The target is the cell division protein ZapA from a Bacteroidales bacterium.

Target sequence: MPAQTKHSITLKIGGKEYTLVATQESEHYMRVAAEKINAMLADYDSKYPDQTLADKLVFVALTNTISMLVAKKGLAQNTDEAAKLEKELKAYLNKIETNR

Starting minibinder sequence: SYTAEEKGRIAQALVDDLKNKLDAAKTPEEKKAVYADVASKPEFRENVRIILEAAIDNGNGDPLIERAEQLFKADPGAFRKFRAVFFDEVAKLN

A model of the two together, with the target as the first chain:
């Protein structure tokens, strides 16, 4: 809504600066993401000194996509288990009332 | 189709097989040939799909990351093919 004022921020990723539009909330996530990406790139500079920056960034994207997919699956499983438990509780409570 | 455990075993076997072939290769030329052979196989896409499915089904991305790293370290051409196939398979999940 109108409380989400947009402004420009500058992020430094892999030694390059990017000007992006953000809200106060999205700016926080964008800065955290830049920090994580740069930490991964620094690790890759040590481990894979012969690889280009472009390929290291693709490896960052691939690694983060895998982590997101695994986390998303785990969240879906927890949601399904919570729904199943709620259904079982309701059935149990109905059984108690029926026996009355 | 395969259970999550079967997919996990298949994924790990594929990762281990490439590692063993690379360990047996004594020269940079032999290692390059191993990578080119893996990338040329008709089952390359299917193997990426199985490793990806295993990672999701088992909640463990390590074999998929290891496969990606194997190709990333050794052959730019093989890694480019892997990443194209990987993101194409990821797009199908949506």
């Amino acid at each position: 809504m109108p409380a989400q004022t947009k402004h420009s921020i500058t992020l430094k990723i892999g030694g390059k600066e990017y000007t992006l539009v953000a809200t106060q909330e999205s700016e926080h996530y964008m800065r955290v993401a830049a920090e994580k990406i740069n930490a991964m790139l620094a690790d890759y500079d040590s481990k894979y000194p012969d690889q280009t920056l472009a390929d290291k960034l693709v490896f960052v994207a691939l690694t983060n996509t895998i982590s997101m997919l695994v986390a998303k699956k785990g969240l879906a499983q927890n949601t399904d288990e919570a729904a199943k438990l709620e259904k079982e509780l309701k059935a149990y409570l109905n059984k108690i009332e029926t026996n009355r | 189709s395969y259970t999550a455990e079967e997919k996990g075993r298949i994924a790990q076997a594929l990762v281990d097989d490439l590692k063993n072939k690379l360990d047996a290769a004594k020269t940079p030329e032999e290692k390059k040939a191993v990578y080119a052979d893996v990338a040329s196989k008709p089952e390359f896409r299917e193997n990426v799909r199985i490793i990806l499915e295993a990672a999701i089904d088992n909640g463990n991305g390590d074999p998929l990351i290891e496969r990606a790293e194997q190709l990333f370290k050794a052959d730019p051409g093989a890694f480019r093919k892997f990443r194209a196939v990987f993101f194409d398979e990821v797009a199908k999940l949506n």

All structures, and all verdicts on whether a mutation helped, hurt or left binding unchanged, came from computation rather than measurement.

The first design carried G59->K, in a binder loop where the glycine only grazed target V70. It scored above the starting design and became the current lead. The lysine lay against target K73 and Q77 and formed a hydrogen bond with Q77. Its long side chain probably extended the interface to a surface that glycine could not reach.

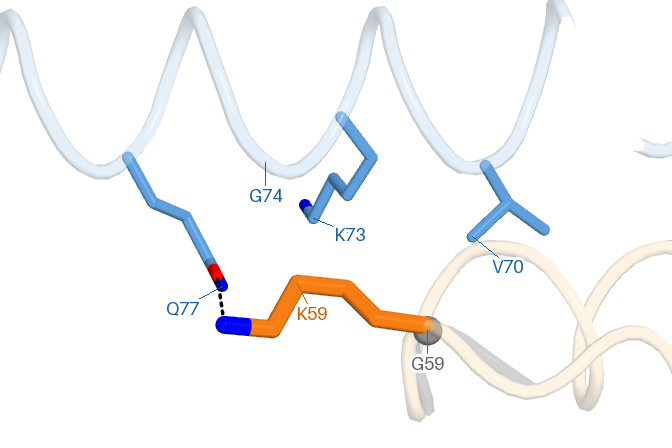
G59->K near target V70, K73, G74 and Q77, with the old side chain in gray, the new one in orange and target residues in blue. The close-ups each come from a single predicted structure, whose polar contacts are dashed; the text counts only contacts that most of the models share.

Next came I51->M in binder helix 3, where the isoleucine had no stable contact with the target. The mutation was predicted to boost binding and was carried forward. The methionine made no stable contact either, and binder F87 lost its packing against target T65. These contacts did not explain the gain, which may have arisen within the binder.

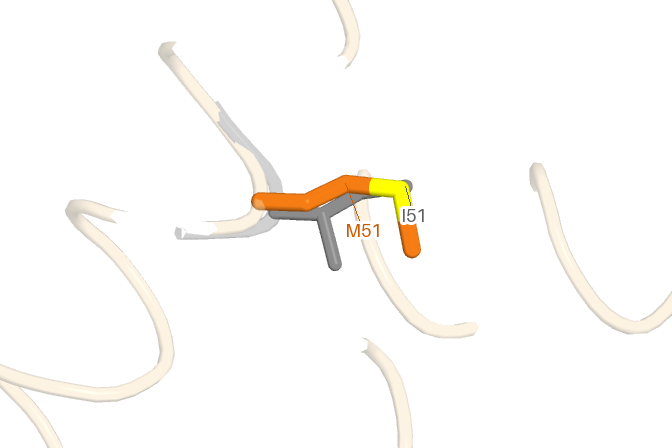
I51->M, with no target residue near enough to show.

V85->Y replaced a valine in binder helix 5 that did not engage the target. This design scored level with the current lead and was not retained. The tyrosine also stayed clear of the target, so its larger ring apparently added nothing to the interface.

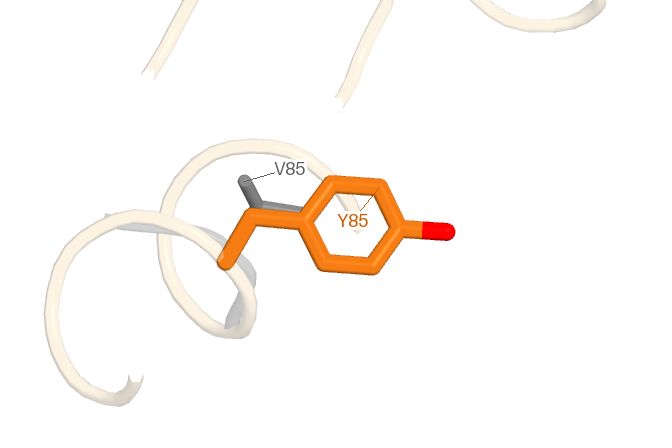
V85->Y, with no target residue in range.

One design combined V15->T, L71->F and R83->A. Binder V15 (helix 1) and L71 (helix 4) had no lasting target contacts, whereas R83 (helix 5) formed a salt bridge with target D55 and rested on V58. Together the mutations were predicted to strengthen binding, and this design became the current lead. T15 and F71 remained off the interface, and A83 only brushed target V58 and L62. Elsewhere, binder R80 now packed against target D55, binder F79 took up contact with target F59 as binder A68 lost it, and binder K73 gained a backbone hydrogen bond with target Q51. R80 may have taken over as the partner of D55, but no single mutation could be credited.

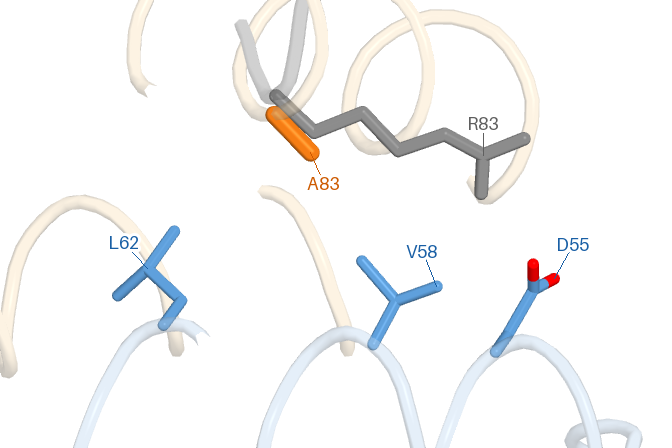
R83->A beside target D55, V58 and L62.

F79->L altered a phenylalanine in binder helix 5 that packed against target V58 and F59. Binding was predicted to weaken. The leucine touched V58 and L62 but not F59, and nearby contacts rearranged: binder A68 shifted from target L62 to F59, binder R80 no longer packed against target D55, and binder K73 lost its bond with target Q51. A branched aliphatic side chain probably could not replace the ring's contact with F59.

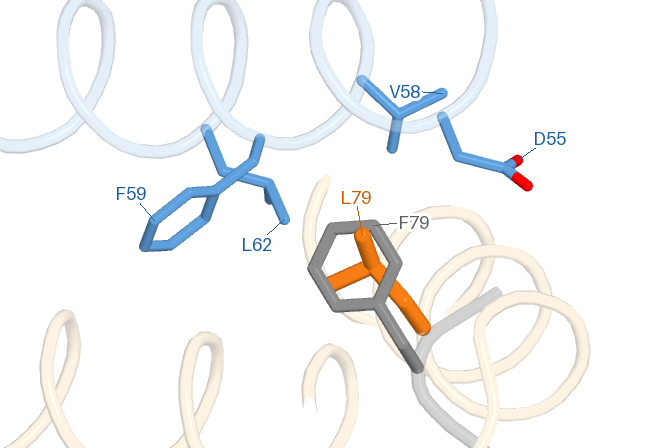
F79->L among target D55, V58, F59 and L62.

F79->M exchanged the same ring, with its contacts to target V58 and F59, for a flexible side chain. The design scored below the current lead. The methionine lay on target D55 and V58 and missed F59. Although binder A68 picked up F59, the result suggested that hydrophobicity alone was insufficient here and that aromatic shape mattered.

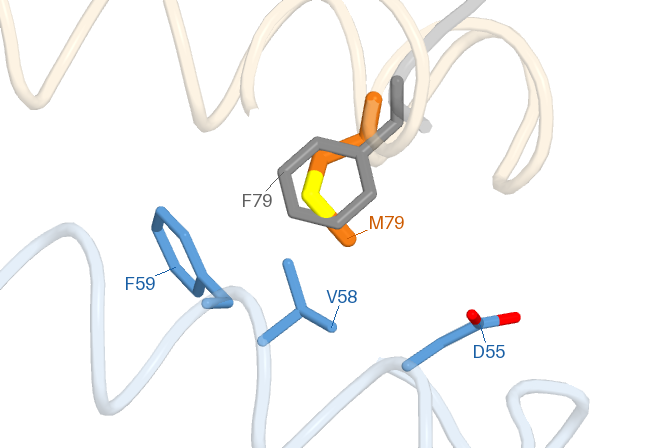
F79->M with target D55, V58 and F59.

Further along binder helix 5, F82->L replaced a ring that sat against target L62. The mutation was predicted to be harmless, though it offered no gain and was not kept. The leucine hardly reached L62, perhaps at little cost because binder A68, F86 and F87 also covered that residue.

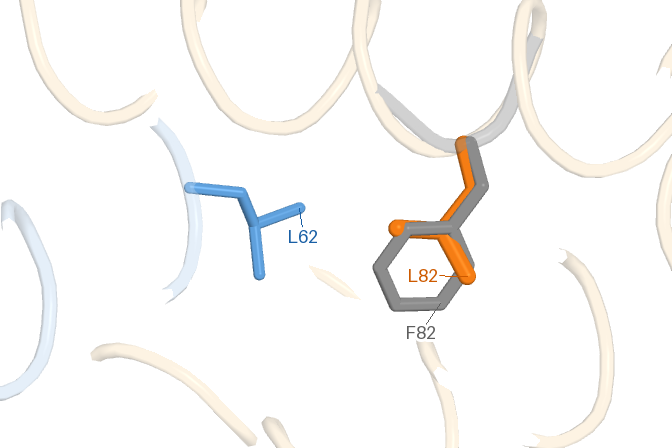
F82->L next to target L62.

L52->F, L64->M and A68->P were introduced together. Binder L52 (helix 3) had skimmed target L69, while L64 and A68 (helix 4) packed against target I66 and L62, respectively. The combination scored far below the current lead. F52 packed against L69, and M64 and P68 kept their predecessors' partners, but binder V90 lost target L69 and binder K73 lost its bond with target Q51. Proline lacks the amide hydrogen needed within a helix, so distortion of helix 4 was a plausible cause, although its effect was not isolated.

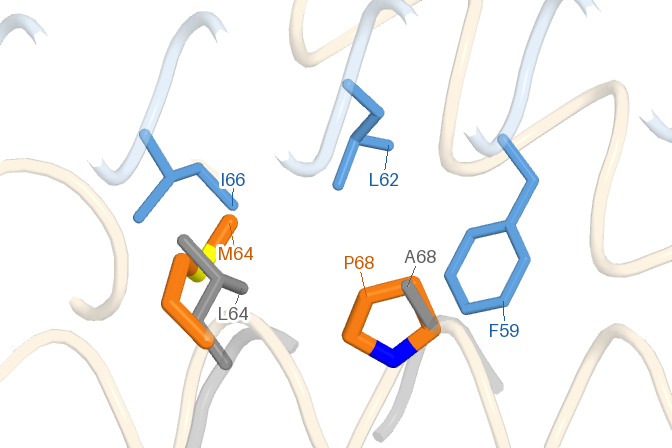
A68->P and L64->M with target F59, L62 and I66.

L52->M changed only the binder leucine that lightly touched target L69. Predicted binding was essentially unchanged, and the current lead stood. The methionine had no stable target contact; binder V90 lost target L69, while binder F87 regained target T65. Position 52 seemed to contribute little directly.

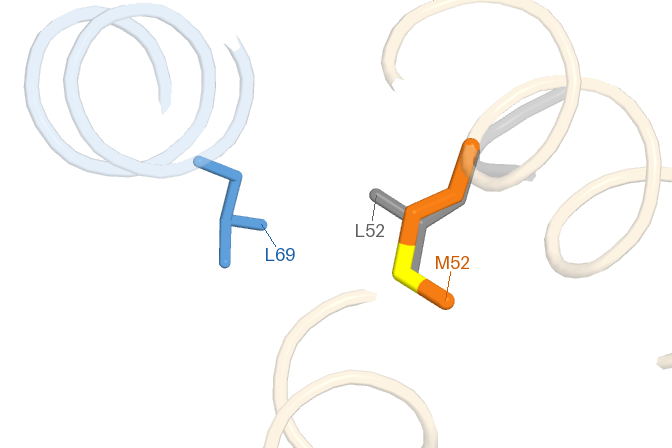
L52->M near target L69.

F79->E put an acidic residue in place of the binder ring that contacted target V58 and F59. It was predicted to diminish binding. The glutamate lay against target V58 and D55, bringing two negative charges close together. Repulsion may have contributed, but the uncharged replacements had also scored below phenylalanine, and all three lacked its contact with target F59.

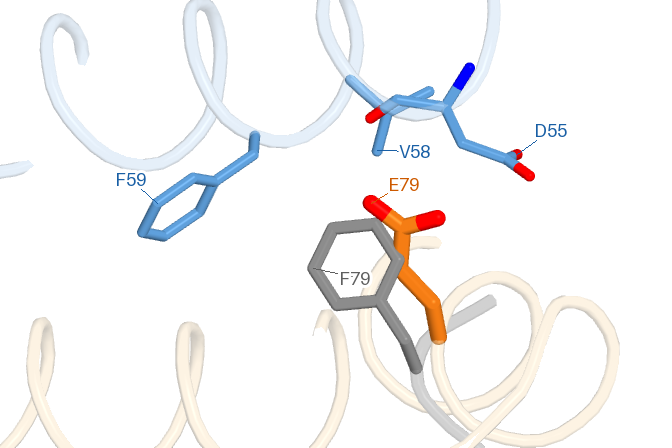
F79->E alongside target D55, V58 and F59.

In binder helix 3, A55->M enlarged an alanine that had only marginal contact with target V70. The design scored about the same as the current lead and was set aside. The methionine reached target I66 and L69, while the bond between binder K73 and target Q51 disappeared. Extra hydrophobic contact evidently did not guarantee a better prediction.

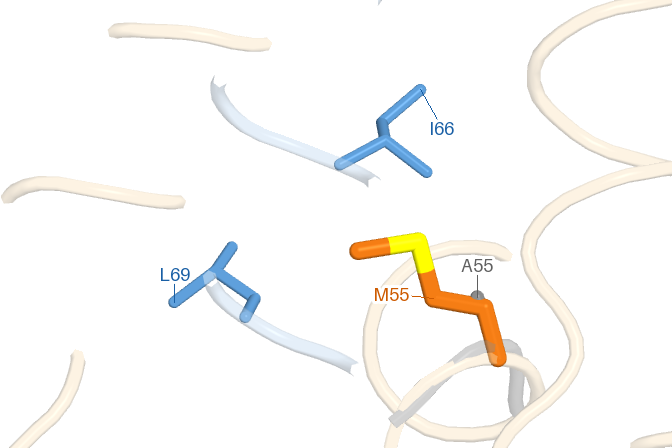
A55->M with target I66 and L69.

Another design joined P63->I, L64->P and A83->R. In binder helix 4, P63 had no stable target contact and L64 packed against target I66; in helix 5, A83 grazed target V58 and L62. This set was predicted to weaken binding greatly. I63 stayed off the target, P64 still touched I66, and R83 recovered its salt bridge with target D55 and its packing on V58. However, binder K59 lost target K73, binder A68 lost target L62, and binder K73 lost its bond with target Q51. Moving the proline one position along may have disturbed helix 4, but the mutations could not be weighed separately.

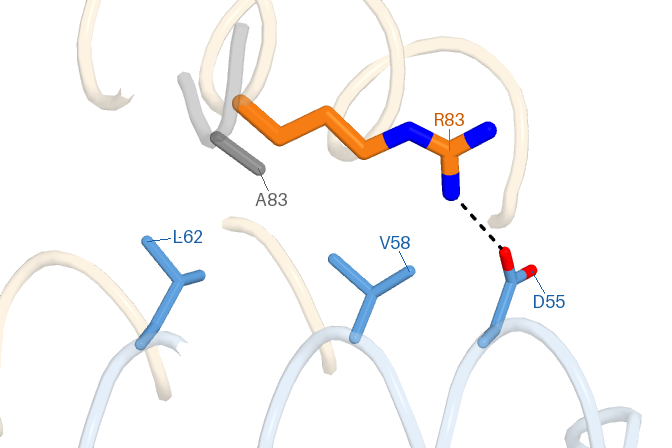
A83->R facing target D55, V58 and L62.

L93->P affected the loop at the binder's C-terminus, where the leucine rested on target L69. The mutation was predicted to be neutral and was not adopted. The proline had no stable target contact, and packing was also lost between binder K59 and target K73 and between binder R80 and target D55. The terminal leucine appeared dispensable, possibly because other binder residues lay near L69.

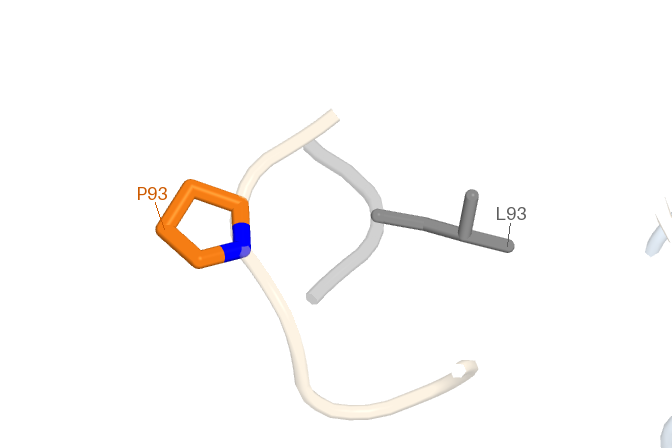
L93->P, with the old binder superimposed on the new pose and no target residue close enough to show.

F87->W enlarged a ring in binder helix 5 that contacted target A61 and L62. The design scored on a par with the current lead, which remained in place. The tryptophan kept those partners and added target T65, and binder A68 regained target F59. The site apparently had room for a larger aromatic group without rewarding it.

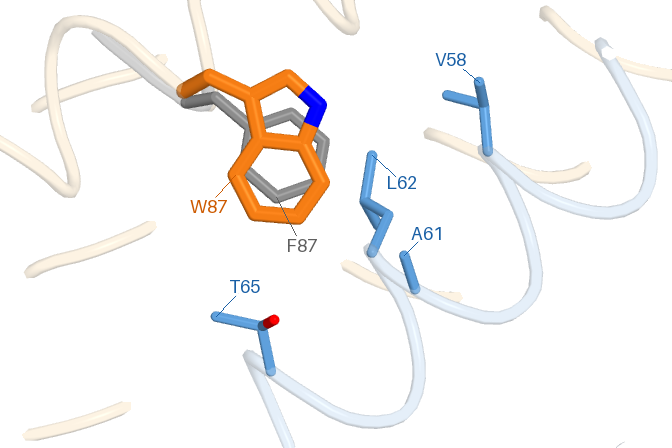
F87->W among target V58, A61, L62 and T65.

P76->Q replaced a proline in binder helix 5 that made glancing contact with target Q51 and D55. No appreciable change in binding was predicted, and the mutation was left out. The glutamine hydrogen-bonded to D55, but binder R80 stopped packing against that residue, so one interaction may simply have offset the other.

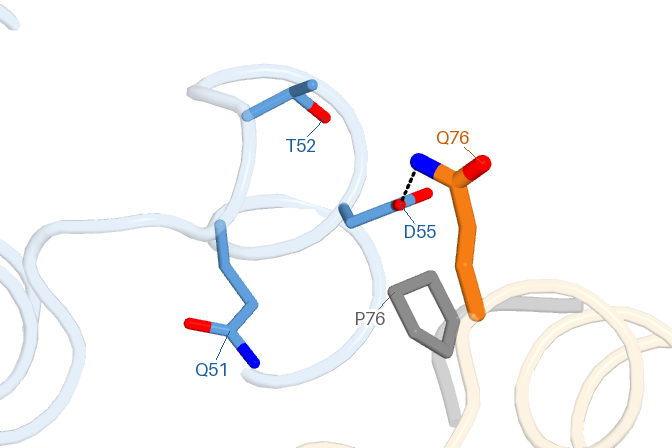
P76->Q near target Q51, T52 and D55.

R80->F removed the binder helix 5 arginine that packed against target D55 and formed a salt bridge with it. The mutation was predicted to be harmful. The phenylalanine found no stable target contact, and the bond between binder K73 and target Q51 was lost. With alanine already at binder position 83, D55 was probably left without a positively charged partner.

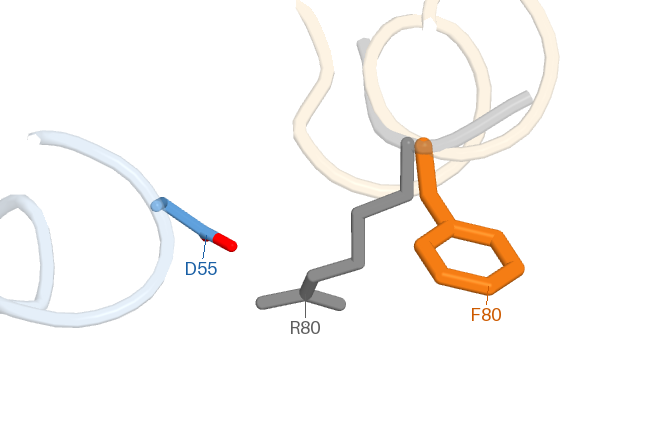
R80->F and target D55.

P76->V returned to the binder proline that lightly touched target Q51 and D55. This design scored much like the current lead and did not replace it. The valine packed against D55, while binder R80 lost its packing there and binder K73 lost its bond with target Q51. Position 76 thus seemed to tolerate both polar and nonpolar side chains.

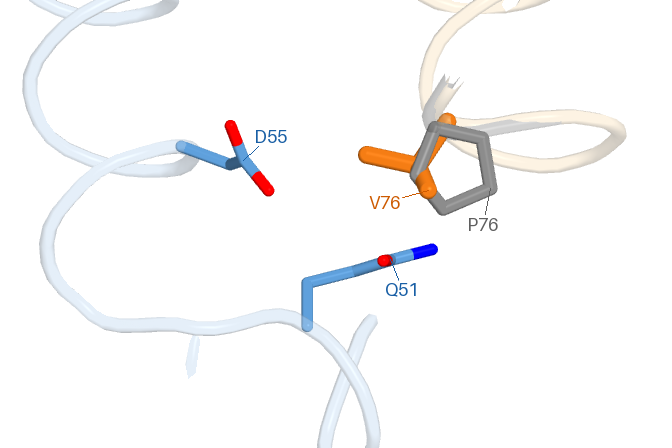
P76->V beside target Q51 and D55.

L64->Q, F72->Y and F82->M were made together. Binder L64 had packed against target I66, and F82 against target L62. F72, in binder helix 4, nestled among target Y48, Q51, D55, K56 and F59 and shared a backbone hydrogen bond with Q51. The design scored below the current lead. Q64 still touched I66, M82 scarcely reached L62, and Y72 retained only its packing against Y48, Q51 and D55. Added polarity at positions 64 and 72 may have been unfavorable, but this design could not separate the causes.

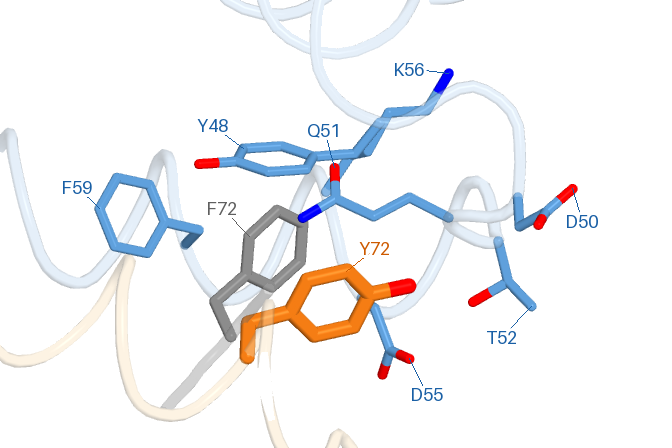
F72->Y surrounded by target Y48, D50, Q51, T52, D55, K56 and F59.

F72->Y was then made alone, adding a hydroxyl to the binder ring lodged among target Y48, Q51, D55, K56 and F59. It was predicted to diminish binding. The tyrosine kept all these contacts and the backbone hydrogen bond, although binder K73 lost its bond with target Q51 and binder R80 its packing against target D55. Because both losses also occurred with the neutral P76->V, the contacts did not fully explain the result. The hydroxyl may have fitted poorly in this enclosed site.

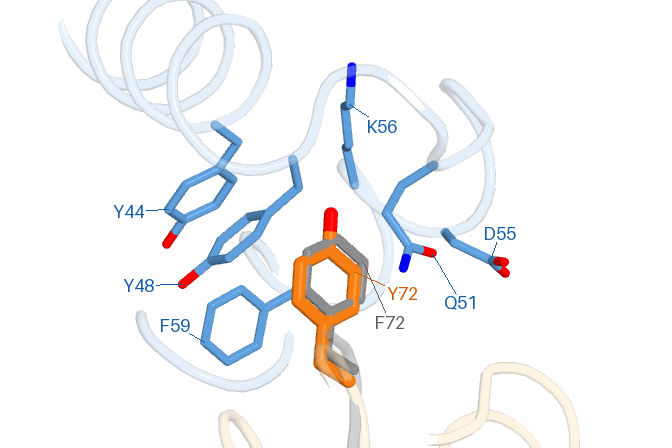
F72->Y with target Y44, Y48, Q51, D55, K56 and F59.

The best design overall carried G59->K, I51->M, V15->T, L71->F and R83->A. It scored far above the starting design, and its interface was predicted with confidence.

Final sequence: SYTAEEKGRIAQALTDDLKNKLDAAKTPEEKKAVYADVASKPEFRENVRIMLEAAIDNKNGDPLIERAEQFFKADPGAFRKFAAVFFDEVAKLN

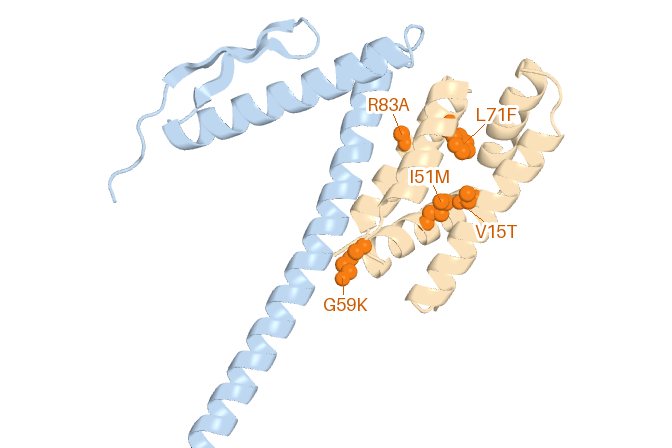
The final complex, with the target in pale blue, the binder in pale orange and side chains that differ from the start as orange spheres.

The predictions favored a binder that covered the target's largely hydrophobic helical face, from V58 to L69, with nonpolar side chains. Binder helices 4 and 5 supplied most of these, through L64, I65, A68, F79, F82, F86, F87 and V90. The clearest preferences were for phenylalanine at binder position 79, against target V58 and F59, and at position 72, between target Y48 and F59. Polar contacts flanked this core, with arginine favored at binder position 80, opposite target D55, and lysine favored over glycine at position 59, reaching target Q77. Methionine was also preferred to isoleucine at binder position 51, despite making no stable target contact.

Binder positions 52, 55, 76, 82, 85, 87 and 93 tolerated the single mutations tried, without predicted benefit. The predictions argued against leucine, methionine or glutamate at position 79, tyrosine at position 72, and leaving target D55 without a basic partner. They also disfavored new prolines in binder helix 4, although those were examined only alongside other mutations.